Researcher: A glutamate in one of the target's loops sits between the two chains of an antibody Fv, touching both. The target is a DUF2283 domain-containing protein from Bacillaceae.

Target sequence: MTRVKIQENQIKYDKRHDVLHVFFYPDFMTIDDEEYPGVLVRRSIKDEETITGLTILDFTKMQSKDILPSILPQYDFDEIAIH

Starting Fv: VH: QVQLVQSGAEVKKPGSSVKVSCKASGYNVANHFLHWVRQAPGQGLEWIGYIFPKYGLIEYNQKFKDKATITADESTNTAYMELSSLRSEDTAVYYCARRGGNNYYWGQGTLVTVSS VL: DIQMTQSPSTLSASVGDRVTITCSASSSISSLHWYQQKPGKAPKLLIYTVVFRASGVPARFSGSGSGTEFTLTISSLQPDDFATYYCHQSREGPWTFGQGTKVEVK

Modeller: That is E49. Every structure and outcome here is computed, not measured. Numbering is sequential along each chain; binder residues are labelled heavy or light, and the rest are the target's.

Researcher: Heavy F33 touches I31, I45 and E48; heavy Y55 meets M29, T30 and I45; heavy R99 salt-bridges E49; and heavy G101's backbone bonds to D33, E35 and R43. Do heavy F33S, Y55W, R99Q and G101K disrupt association?

Modeller: Yes, predicted association is severely disrupted, and no reliable pose emerges. Lost packing and charge pairing could both contribute.

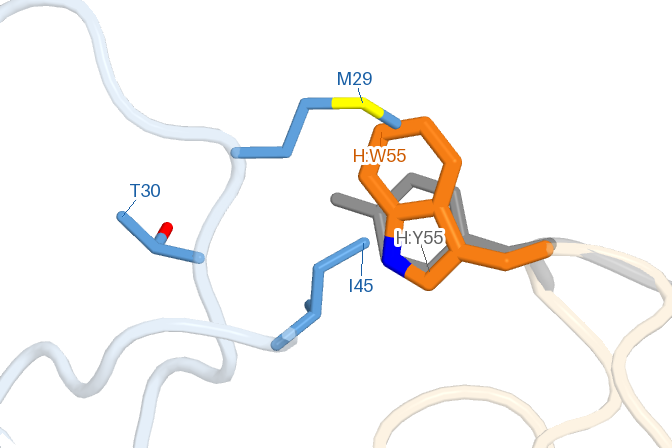
Heavy Y55W overlaid on the earlier pose near M29, T30 and I45, with the old side chain gray, the new orange and target residues blue. Only one of the repeated predictions is pictured each time, with dashes for its possible hydrogen bonds; some don't hold up in repeat predictions, and the text doesn't count them.

Researcher: Heavy G100's backbone bonds to R43, and heavy N102 bonds to E35 and I71. Heavy Y104 grazes E49, and light Y48 grazes P73. Is binding enhanced by heavy G100I, N102D and Y104G with light Y48F?

Modeller: No, predicted binding is greatly diminished, with no dependable placement. Crowding, or a new acid near E35, may be responsible.

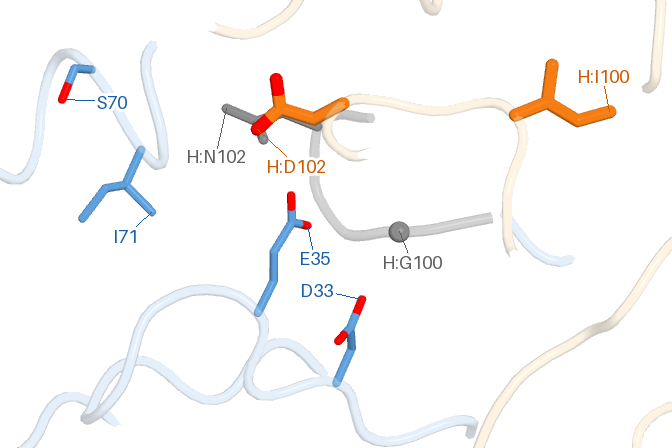
Heavy N102D and G100I overlaid on the earlier pose near D33, E35, S70 and I71.

Researcher: Is heavy G101N alone, at the glycine bonding to D33, E35 and R43, a downgrade?

Modeller: No, a predicted upgrade, and it carries forward. Asparagine keeps the backbone bond to E35, rests against D33, E35 and V41, and hydrogen-bonds to E35 and R43. Its amide both donates and accepts, which probably suits these opposite charges.

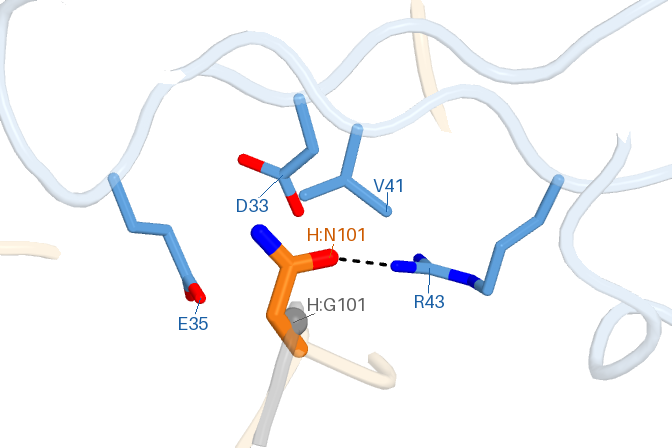
Heavy G101N beside D33, E35, V41 and R43.

Researcher: Heavy H35 bonds to E48, heavy Y105 bonds to E35, and light F52 covers M1, P73 and Q74. Do heavy H35F and Y105G with light F52G disrupt association?

Modeller: Yes, severely in the prediction. All three positions lose steady contact and the pose shifts, suggesting that together they help hold it in place.

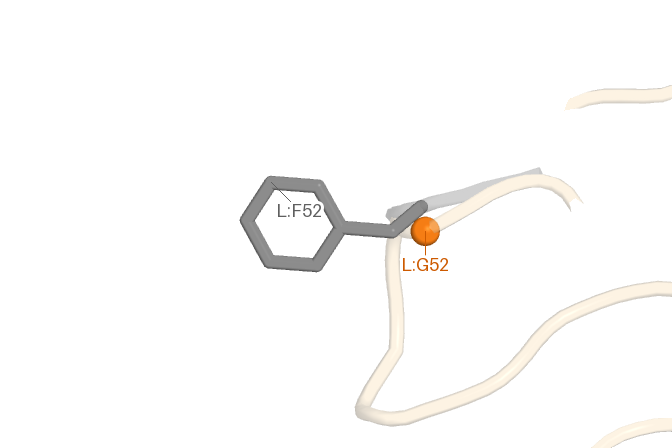
Light F52G, with the old binder overlaid on the new pose.

Researcher: Heavy G100 now only brushes D33, E35 and R43. Is binding enhanced by heavy G100E?

Modeller: No, modelled binding falls sharply, leaving no trustworthy pose. Glutamate may repel D33 and E35, or the loop may need glycine's small size and flexibility.

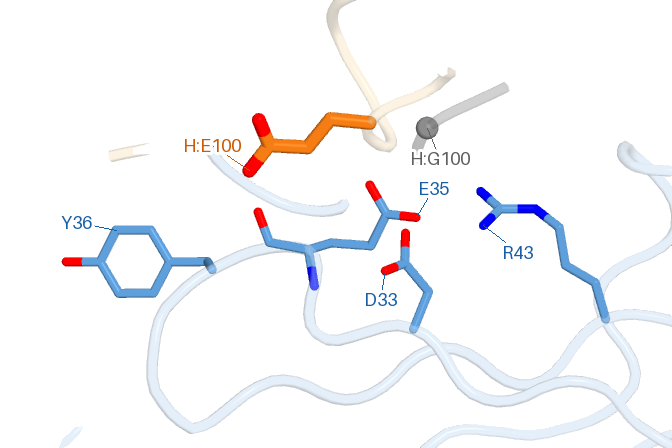
Heavy G100E near D33, E35, Y36 and R43.

Researcher: Heavy F52 touches I31, light F52 covers M1, P73 and Q74, light R91 salt-bridges D47 and E49, and light G93 has no stable partner. Is heavy F52L with light F52Y, R91Q and G93N a downgrade?

Modeller: No, a computed upgrade, and all four join the best design so far. Heavy L52 reaches both I31 and I45, perhaps fitting that hydrophobic patch better. Light Y52 keeps P73 and Q74, while light Q91 and N93 make no lasting contact. E49 gains a hydrogen bond from heavy Y104 and loses one from light S31. No single substitution can take the credit.

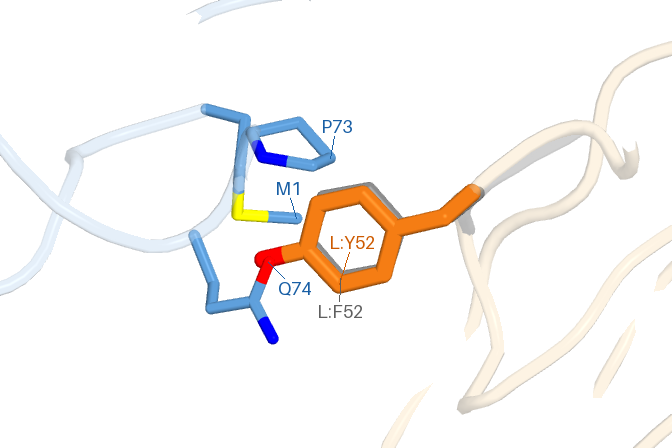
Light F52Y near M1, P73 and Q74.

Researcher: Heavy F33 and L52 share I31 and I45, light Y48 skims P73, and light S90 bonds to E49. Do heavy F33M and L52A with light Y48F and S90T disrupt association?

Modeller: Yes, predicted association weakens. Methionine keeps the ring's partners, but alanine loses both isoleucines and threonine loses the E49 bond. Either loss could matter.

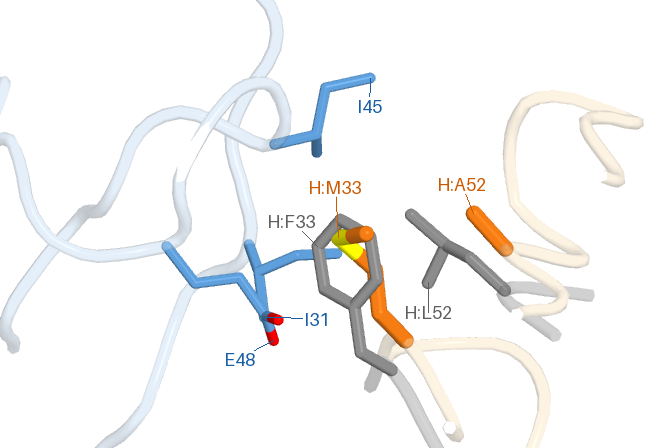
Heavy F33M and L52A near I31, I45 and E48.

Researcher: Heavy R99 engages E48 and E49, heavy G100 grazes D33 and E35, and heavy N101 meets D33, E35 and V41. Is binding enhanced by heavy R99Y, G100K and N101Y?

Modeller: No, expected binding is greatly diminished, and the placement is uncertain. Three consecutive large residues may not fit, and tyrosine cannot replace the salt bridge to E49.

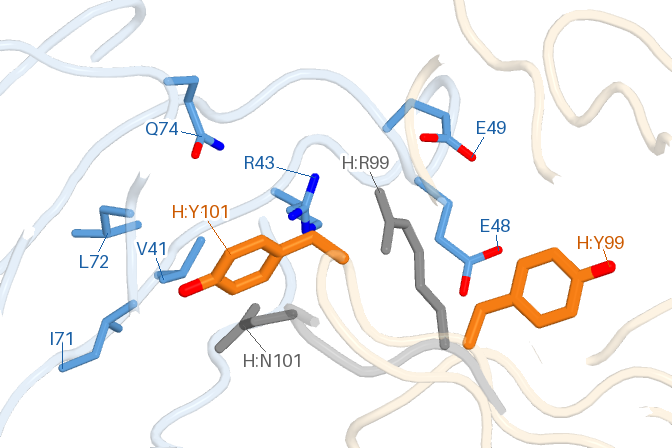
Heavy N101Y and R99Y overlaid on the earlier pose near V41, R43, E48, E49 and L72.

Researcher: Light E92 has no regular contact with the target. Is light E92D a downgrade?

Modeller: No, essentially a lateral move in the prediction, and it is not kept. Aspartate finds no partner either, probably explaining the indifference.

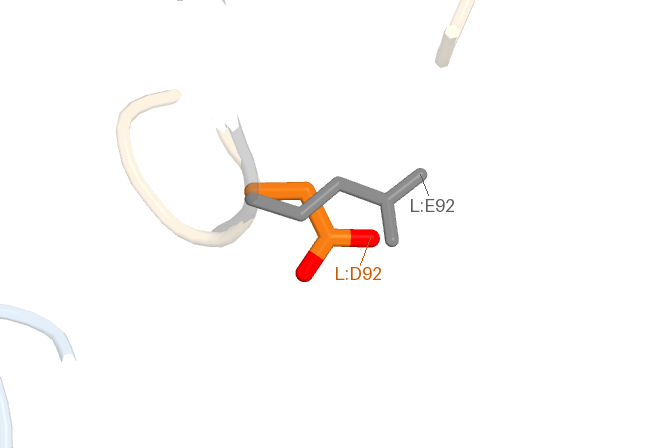
The light E92D substitution.

Researcher: Heavy H32 touches D33, heavy H35 bonds to E48, and heavy L52 spans I31 and I45. Do heavy H32G, H35S and L52F disrupt association?

Modeller: Yes, modelled association suffers badly. The pose shifts, heavy F52 meets I31 and D33, heavy S35 loses E48, and heavy Y55 leaves M29 and T30. Shrinking both histidines may remove support for the earlier orientation.

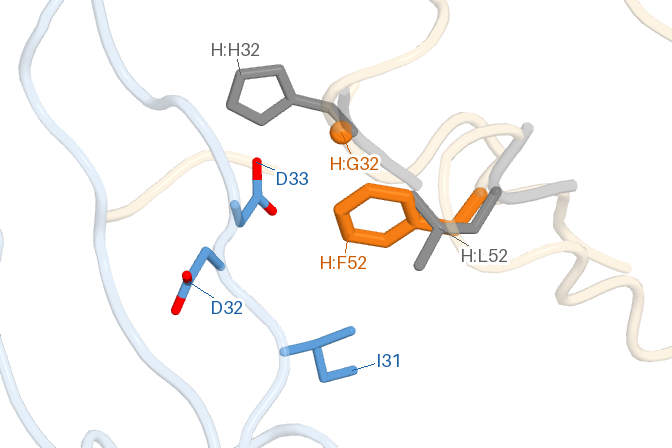
Heavy L52F and H32G near I31, D32 and D33, with the old binder overlaid on the new pose.

Researcher: Heavy F33 lies against I31, I45 and E48. Is binding enhanced by heavy F33Y?

Modeller: No, predicted binding is diminished. Tyrosine retains those partners and adds a bond to the I45 backbone, so the contacts don't explain it. Burying the hydroxyl may cost more than the bond repays.

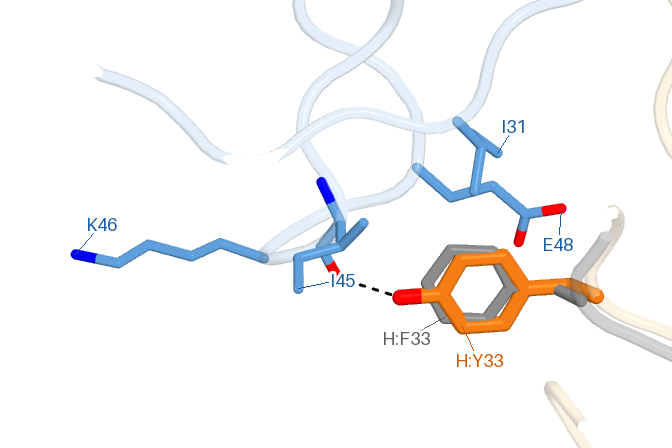
Heavy F33Y beside I31, I45, K46 and E48.

Researcher: Heavy Y55 meets M29, T30 and I45, heavy L57 brushes I45, heavy Y105 bonds to E35, and light V51 touches M1. Is the mutant combining heavy Y55K, L57V and Y105M with light V51I a downgrade?

Modeller: Yes, a large predicted downgrade, without a reliable pose. Removing two tyrosines that both pack and hydrogen-bond is a plausible cause.

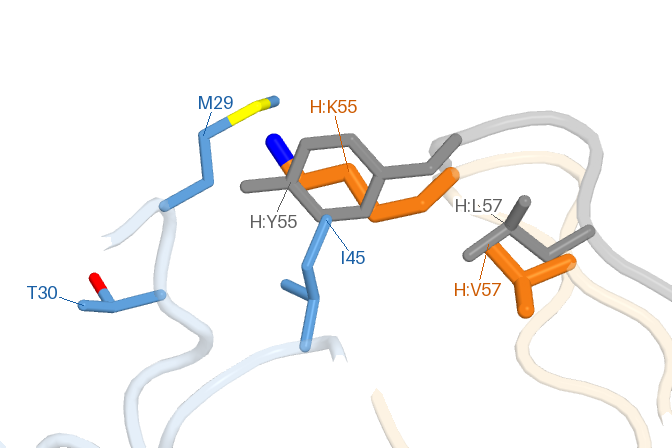
Heavy Y55K and L57V near M29, T30 and I45.

Researcher: Light Y48 grazes P73, while light E92 and P94 lack steady partners. Do light Y48H, E92D and P94I disrupt association?

Modeller: No, predicted association is promoted, and all three carry forward. Light H48 still grazes P73, light I94 has no stable contact, and light D92 bonds to D47 through its backbone despite their like charges. Since light E92D alone changes little, its companions may reposition the loop or adjust how the chains pair.

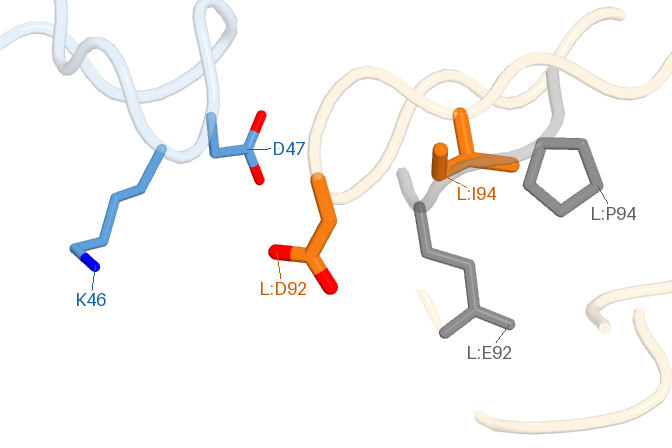
Light E92D and P94I near K46 and D47.

Researcher: Heavy N101 now bonds to E35 and R43 and touches V41 and L72. Light V51 has no steady partner, and light Q91 skims D47. Is binding enhanced by heavy N101G with light V51S and Q91R?

Modeller: No, computed binding drops steeply. Glycine merely brushes D33, neither new light residue engages, and heavy H35 loses its E48 bond. This fits a role for the asparagine, though this mutant doesn't isolate it.

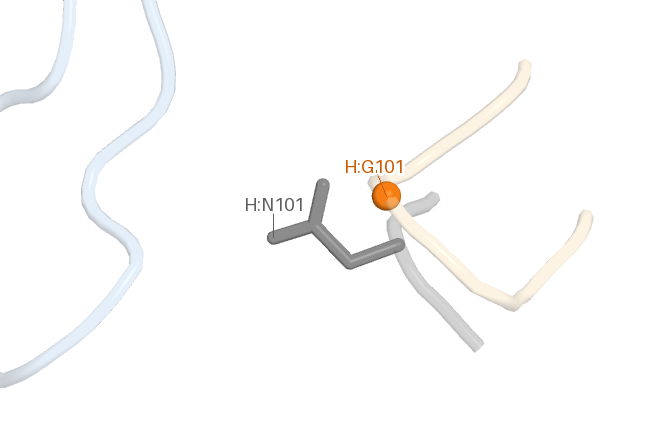
Heavy N101G, with the old binder overlaid on the new pose.

Researcher: Heavy N31 grazes I31, heavy Y55 meets M29, T30 and I45, and heavy L57 brushes I45. Are heavy N31D, Y55R and L57F together a downgrade?

Modeller: Yes, a large one in the prediction, with no dependable pose. New charges beside a hydrophobic patch may be poorly tolerated.

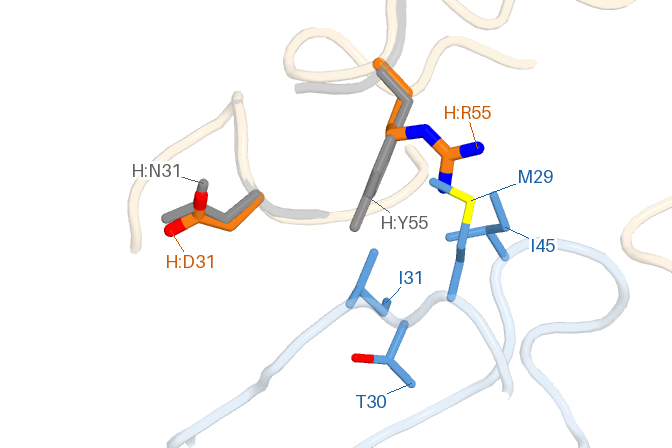
Heavy Y55R and N31D overlaid on the earlier pose near M29, T30, I31 and I45.

Researcher: Which design is best overall?

Modeller: The one carrying heavy F52L and G101N with light Y48H, F52Y, R91Q, E92D, G93N and P94I. It is predicted to bind far better than the start, with a confidently modelled interface.

Final Fv: VH: QVQLVQSGAEVKKPGSSVKVSCKASGYNVANHFLHWVRQAPGQGLEWIGYILPKYGLIEYNQKFKDKATITADESTNTAYMELSSLRSEDTAVYYCARRGNNNYYWGQGTLVTVSS VL: DIQMTQSPSTLSASVGDRVTITCSASSSISSLHWYQQKPGKAPKLLIHTVVYRASGVPARFSGSGSGTEFTLTISSLQPDDFATYYCHQSQDNIWTFGQGTKVEVK

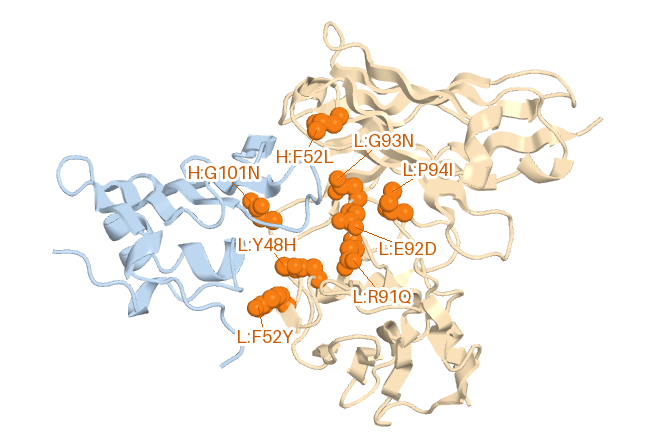
The final complex, with the target pale blue, the binder pale orange and substituted side chains as orange spheres.

Researcher: What does this target want from a binder?

Modeller: The predictions favor hydrophobic cover over M29, I31 and I45, supplied by heavy F33, L52 and Y55. They favor a neutral amide at heavy 101 between E35 and R43, the only gain traced to one substitution.

The target's acids take positive or hydrogen-bonding partners: heavy H32 and R98 for D33, heavy Y105 for E35, and heavy H35 for E48. Around E49 sit heavy R99 and Y104 with light S31, H33 and S90. At the edge, light Y52 lays an aromatic ring against P73 and Q74.

Single substitutions argue against glutamate at heavy 100 and tyrosine at heavy 33. Less certainly, because the changes come in groups, the predictions disfavor large side chains at heavy 100 and 101, charge at heavy 55, and replacing heavy H35 or Y105.